Biochemist: The target is a NIF system FeS cluster assembly NifU C-terminal domain-containing protein from Microbacterium, possibly just one domain of it. Its sequence is: MQMMSSLIAEVDAALGGLRTALEAGGYGLSVDDVQPDGTVQLAVTAGSEACEECVMPDDMLVLMAERAISERGLALGGVQLRKDWPGK

The starting design is an 81-residue minibinder: DYILFIIVNLYIITKLLKELIKYIKELFKAIKEEEEEEEEDEEEIKEKIKKLKRKIIILILNIIDSIKSIISLIKKFIASQ

The two are predicted to dock like this:
């Protein structure tokens, strides 16, 4: 239990560069959970200044997140994105 | 393996550069359209240009991040020798 909370914090730290790029487009990046199988659940949230066309394709976001996580020596379960904005 | 991670970063940079070139071409096209349009649509074209500039900045930030990762990996590889 304590390791899962620490792992979420480590994944969050690993994603700093990606978060910075998303924030330039008006989006936020947060880690919802790291599942027991190692799958990382990421949430992308839209801010008031969000540029819908400024966010990269999902496959590139996943690849960049997976790269950042793997370089830190963390879990290799994959990445799933959840979009928390009106895309209906 | 440091070498594998360097290869992954180079692949990411390649994909980001392809997108960057695409958006730079679109930006030049949009700027040319703005110069030729003196209509009420000028605000729409200016907004398009603004979005393209943001896309380019975001791509540059991601490329820089990938380059920083490569530099860090090279430093770690040298330190491991």
């Amino acid at each position: 239990m304590q390791m899962m909370s620490s792992l979420i914090a480590e994944v969050d730290a690993a994603l700093g560069g990606l978060r910075t790029a998303l924030e330039a487009g008006g989006y936020g990046l947060s880690v919802d959970d790291v599942q027991p199988d190692g799958t990382v659940q990421l949430a992308v949230t839209a801010g008031s200044e969000a540029c819908e066309e400024c966010v990269m394709p999902d496959d590139m976001l996943v690849l960049m997140a997976e790269r950042a996580i793997s370089e830190r020596g963390l879990a290799l379960g994959g990445v799933q994105l959840r979009k928390d904005w009106p895309g209906k | 393996d440091y070498i594998l991670f360097i290869i992954v970063n180079l692949y990411i940079i390649t994909k980001l550069l392809k997108e960057l070139i695409k958006y730079i071409k679109e930006l030049f096209k949009a700027i040319k359209e703005e110069e030729e349009e003196e209509e009420e649509d000028e605000e729409e074209i200016k907004e398009k240009i603004k979005k393209l500039k943001r896309k380019i900045i975001i791509l540059i930030l991601n490329i820089i991040d990938s380059i920083k990762s490569i530099i860090s990996l090279i430093k770690k590889f040298i330190a491991s020798q």

How does it sit?

Structural biologist: The binder's first helix lies along the target helix bearing Met60, Leu63, Met64, Arg67 and Glu71. Its second runs from target Cys51 and Cys54, past Ala21 to Gly25, to Arg67 and Glu71. Every structure and outcome here is computed, not measured.

Biochemist: Binder Asn9 hydrogen-bonds to target Arg67 and Glu71. Does N9F improve complementarity?

Structural biologist: No, predicted binding worsens, and no reliable pose emerges. Phenylalanine cannot make those hydrogen bonds, which probably matters beside charged residues.

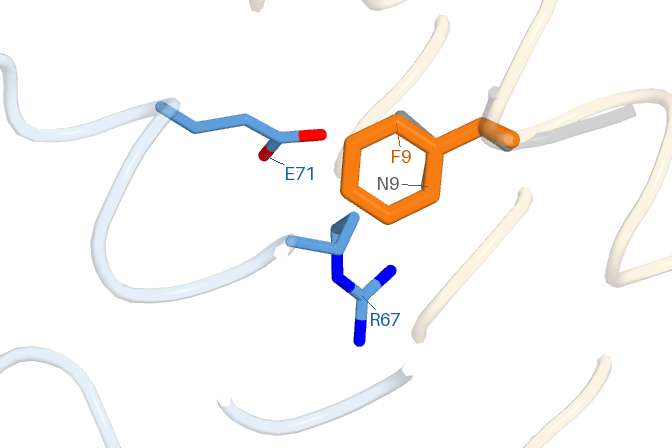
N9F laid onto the starting pose near Arg67 and Glu71, with the old side chain gray, the new one orange and target residues blue. Only one of the repeated predictions is pictured each time, with dashes for its possible hydrogen bonds; some don't hold up in repeat predictions, and the text doesn't count them.

Biochemist: Binder Leu61 rests against target Ala21. Tell me whether L61V gains or loses affinity.

Structural biologist: It loses predicted affinity, and its placement is uncertain. This design may depend on leucine's longer reach.

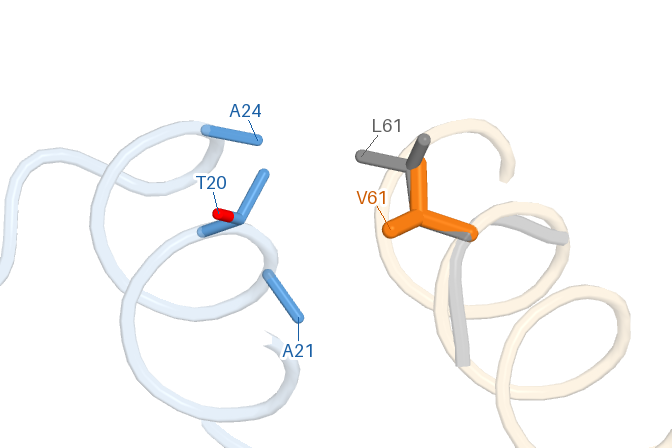
L61V with target Thr20, Ala21 and Ala24.

Biochemist: Binder Lys48 has no consistent target contact. What is the expected affinity change for K48R?

Structural biologist: None to speak of. Arginine keeps the charge and likewise finds no partner.

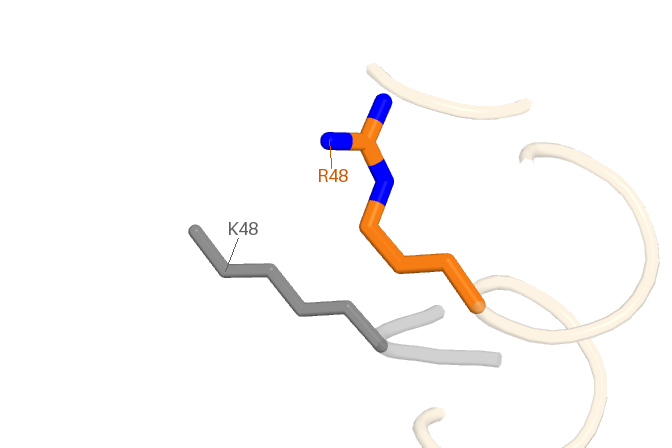
K48R, with no target residue near enough to draw.

Biochemist: The next round pairs V8D with N9F. Binder Val8 leans on target Arg67, beside Asn9 and its hydrogen bonds. Does the pair improve the fit?

Structural biologist: No, predicted binding worsens sharply, with no dependable pose. The drop exceeds that of N9F alone, suggesting that aspartate is a poor substitute for valine's nonpolar contact, despite the positive charge nearby.

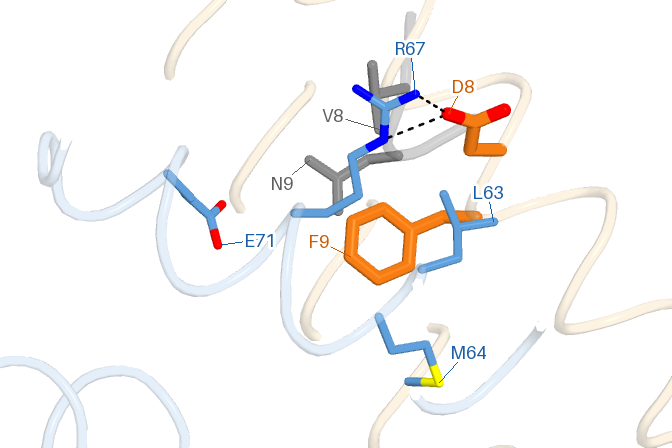
V8D and N9F with target Leu63, Met64, Arg67 and Glu71.

Biochemist: Binder Ile12 nestles among target Leu63, Met64 and Arg67. Does I12V gain or lose affinity?

Structural biologist: It loses affinity in the prediction, and the pose is unresolved. Removing a methyl group probably underfills this hydrophobic patch.

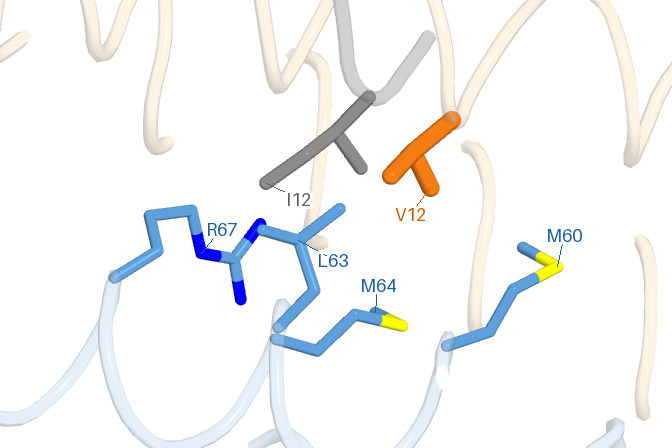
I12V with target Met60, Leu63, Met64 and Arg67.

Biochemist: Binder Asp65 forms a salt bridge with target Arg67. What change is expected for D65V?

Structural biologist: A decrease, with no trustworthy pose. Valine cannot pair with arginine's charge, the likely cost.

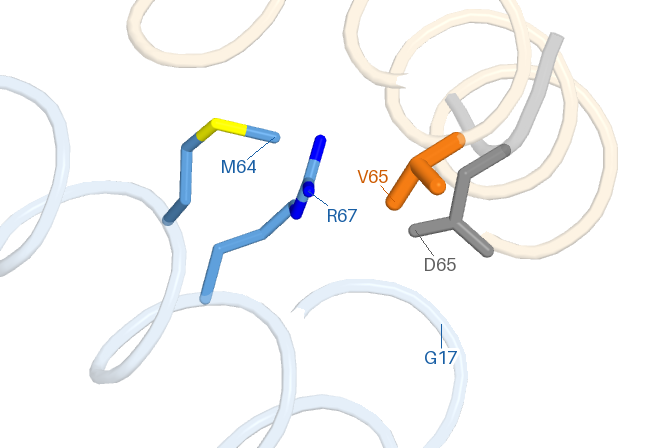
D65V with target Gly17, Met64 and Arg67.

Biochemist: Now L4K with L61V. Binder Leu4 has no lasting target contact, while Leu61 meets target Ala21. Does complementarity improve?

Structural biologist: No, modelled binding is much worse, and the placement is unreliable. It falls further than with L61V alone, so L4K seems to add harm that the contacts don't explain.

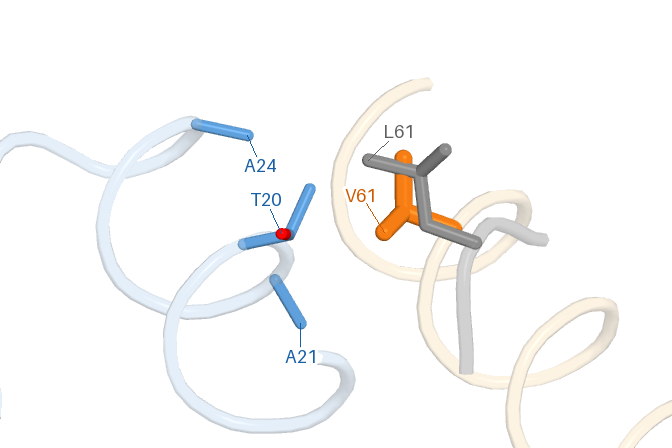
L61V with target Thr20, Ala21 and Ala24.

Biochemist: Binder Leu16 touches target Met60, and binder Ile58 covers target Ala21, Ala24, Gly25 and Cys54. Do L16M and I58V together gain or lose affinity?

Structural biologist: They lose predicted affinity and give no convincing pose. Both reshape hydrophobic contacts, and either could be responsible.

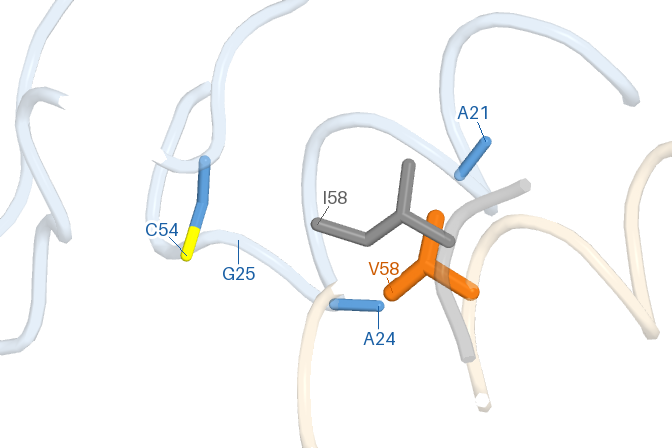
I58V laid onto the starting pose, with target Ala21, Ala24, Gly25 and Cys54.

Biochemist: Binder Phe5 lies against target Ser70 and Glu71. What is the expected change for F5S?

Structural biologist: An increase, so this becomes the parent sequence. Ser5 makes no persistent contact, so the benefit may come from removing a large hydrophobic ring from a polar spot.

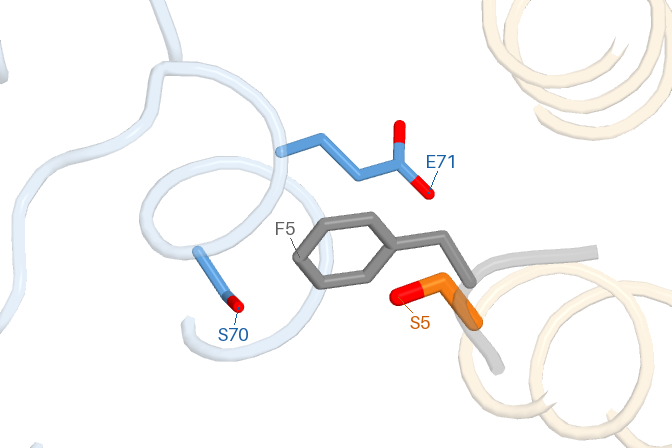
F5S with target Ser70 and Glu71.

Biochemist: Binder Arg54 hydrogen-bonds to the backbone of target Ala24, Gly25 and Glu49, and presses against Gly25, Cys51 and Cys54. Does R54M improve complementarity?

Structural biologist: No, predicted binding is far worse, and the pose becomes uncertain. Methionine offers length but cannot donate side-chain hydrogen bonds, which probably anchor this end of the interface.

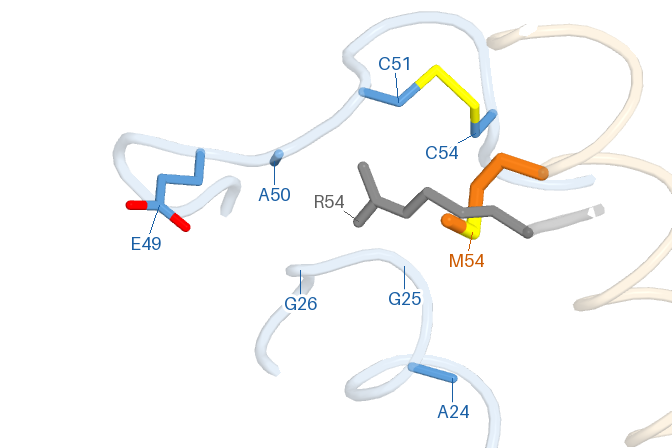
R54M with target Ala24 to Gly26, Glu49 to Cys51, and Cys54.

Biochemist: Next come S5H and N62A. Binder Ser5 has no regular partner, and Asn62 touches target Met64. Is affinity gained or lost?

Structural biologist: It is gained in the prediction, and both mutations join the parent sequence. His5 hydrogen-bonds to target Ser70 and rests against Glu71, while Ala62 still meets Met64. Binder Leu16 now lies against target Met60 and Met64, and binder Lys50 pairs with target Glu49. Meanwhile, binder Arg54 and Ile58 lose their hold on target Ala24, and binder Lys55 loses its salt bridge to target Glu53. A polar ring may suit position 5, and alanine the hydrophobic surroundings of 62, but neither can be credited alone.

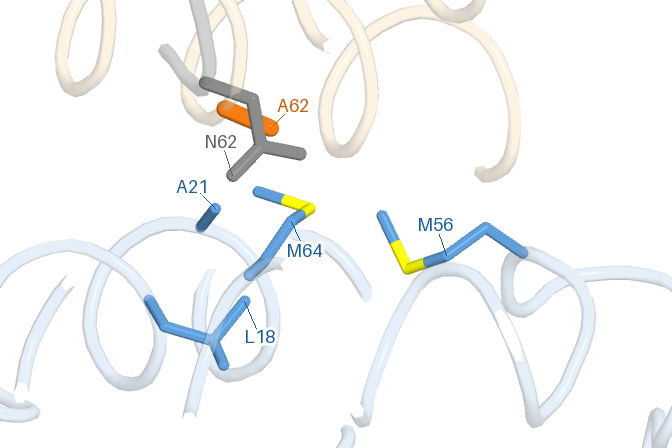
N62A with target Leu18, Ala21, Met56 and Met64.

Biochemist: Binder Ser69 now hydrogen-bonds to both target Arg67 and Glu71. What change is expected for S69T?

Structural biologist: A large decrease. Thr69 only grazes those residues. Binder Ser66 picks up a hydrogen bond to Arg67, but binder Ile58 loses contact with target Met56. Threonine's extra methyl may keep its hydroxyl from lining up.

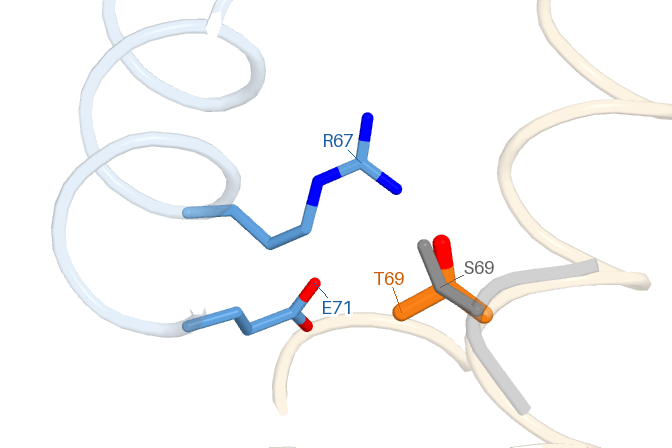
S69T with target Arg67 and Glu71.

Biochemist: Binder Glu19 makes no sustained target contact. Does E19M improve complementarity?

Structural biologist: Yes, predicted binding improves, and the parent sequence takes on Met19. It reaches target Pro57, plausibly extending the hydrophobic contact along the first helix.

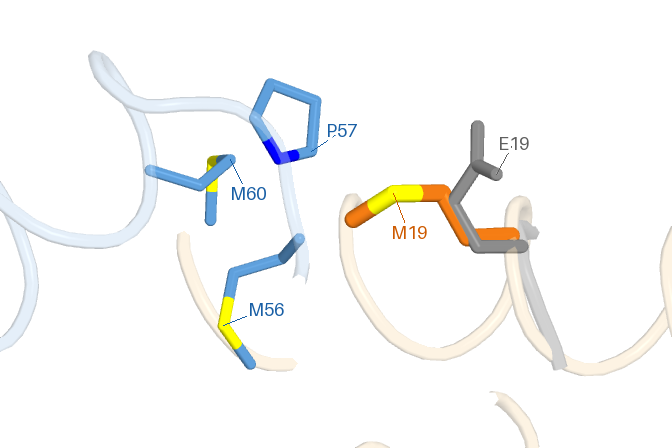
E19M with target Met56, Pro57 and Met60.

Biochemist: Binder Leu61 still touches target Ala21. Does L61V gain or lose affinity in this parent sequence?

Structural biologist: Neither; predicted affinity is about unchanged, so leucine stays. Val61 contacts target Thr20 and Ala21. The same mutation hurt the starting design, so perhaps the interface now has enough support elsewhere to tolerate it.

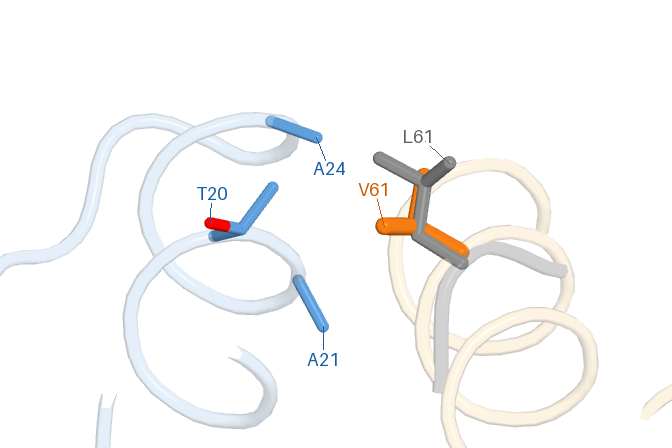
L61V with target Thr20, Ala21 and Ala24.

Biochemist: Binder Lys51 lies against target Cys51 and Cys54 and forms a salt bridge with Glu53. What change is expected for K51H?

Structural biologist: Essentially none, and lysine stays. His51 keeps the cysteine contacts without the salt bridge, suggesting that this charge pair contributes little.

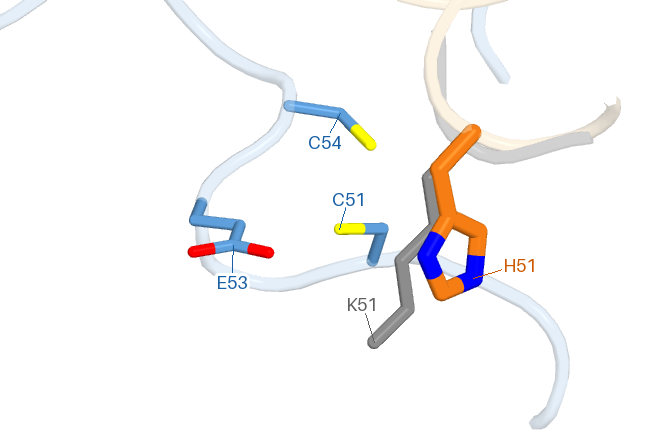
K51H with target Cys51, Glu53 and Cys54.

Biochemist: This round combines K55H and A62P. Binder Lys55 rests on target Glu53 and Cys54, while Ala62 just brushes target Ala21, Met56 and Met64. Does the fit improve?

Structural biologist: No, predicted binding worsens greatly. The pose shifts, with His55 against target Pro57 and Pro62 against Met64. Binder His5 loses its packing against target Glu71, as do Val8 and Asn9 against Arg67. Proline may distort the helix, though its effect can't be separated from the histidine's.

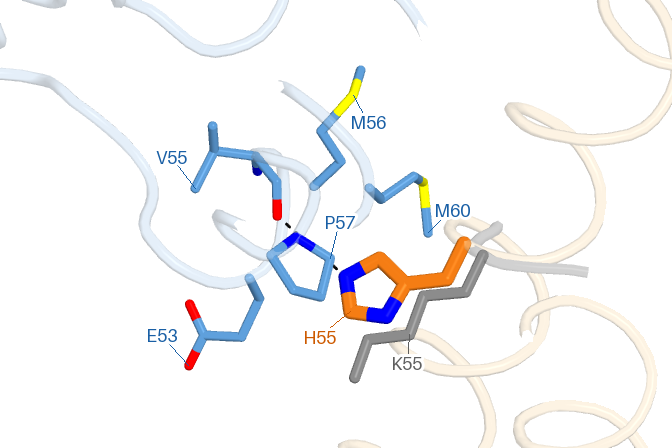
K55H, with the old binder laid onto the new pose, near target Glu53, Val55, Met56, Pro57 and Met60.

Biochemist: Binder Ile57 touches target Ala24. Does I57K gain or lose affinity?

Structural biologist: Neither; computed affinity holds about level, so isoleucine stays. Lys57 keeps the contact and hydrogen-bonds to Ala24's backbone, a gain perhaps offset by the cost of pulling a charge away from water.

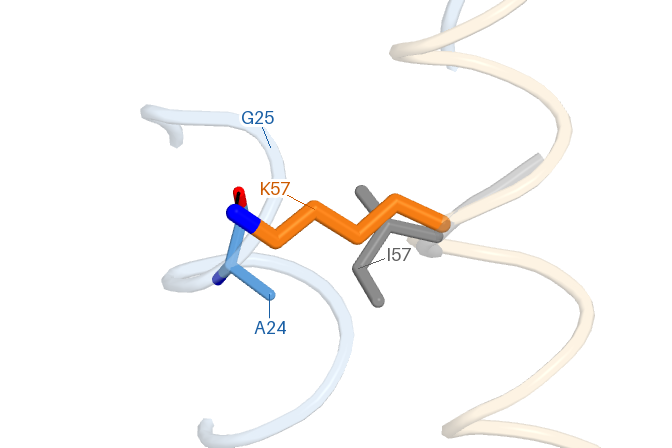
I57K with target Ala24 and Gly25.

Biochemist: Which design comes out best overall?

Structural biologist: The one carrying F5H, E19M and N62A. Its interface is confidently modelled, and its predicted binding is far better than the starting design's. Its sequence is: DYILHIIVNLYIITKLLKMLIKYIKELFKAIKEEEEEEEEDEEEIKEKIKKLKRKIIILILAIIDSIKSIISLIKKFIASQ

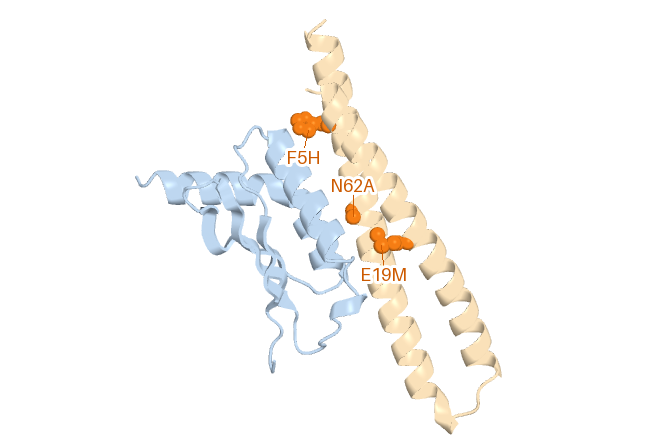
The final complex, with the target pale blue, the binder pale orange and side chains that differ from the start as orange spheres.

Biochemist: So what does this target want from a binder?

Structural biologist: The predictions favor polar anchors flanking a hydrophobic middle. At one end, target Arg67 and Glu71 want hydrogen bonds from binder Asn9 and Ser69, and Arg67 a salt bridge from Asp65. Nearby, binder position 5 does better with serine or histidine than with phenylalanine. At the other end, binder Arg54 supplies hydrogen bonds, in the best design to target Tyr27 and the backbone of Gly25.

In between, the favored side chains are nonpolar: binder Val8 against the stem of target Arg67, a full-sized Ile12 against Leu63 and Met64, and Met19 reaching Pro57. Binder Leu16, Ile58 and Ala62 belong to the best design too, though none is tested alone. Binder positions 48, 51 and 57 tolerate the swaps tried, while the tolerance at 61 depends on the rest of the sequence.

The predictions argue against hydrophobic replacements for the polar anchors, against shrinking Ile12, and against even one extra methyl at Ser69. Aspartate at 8, lysine at 4 and proline at 62 also look risky, though each appears only alongside another mutation.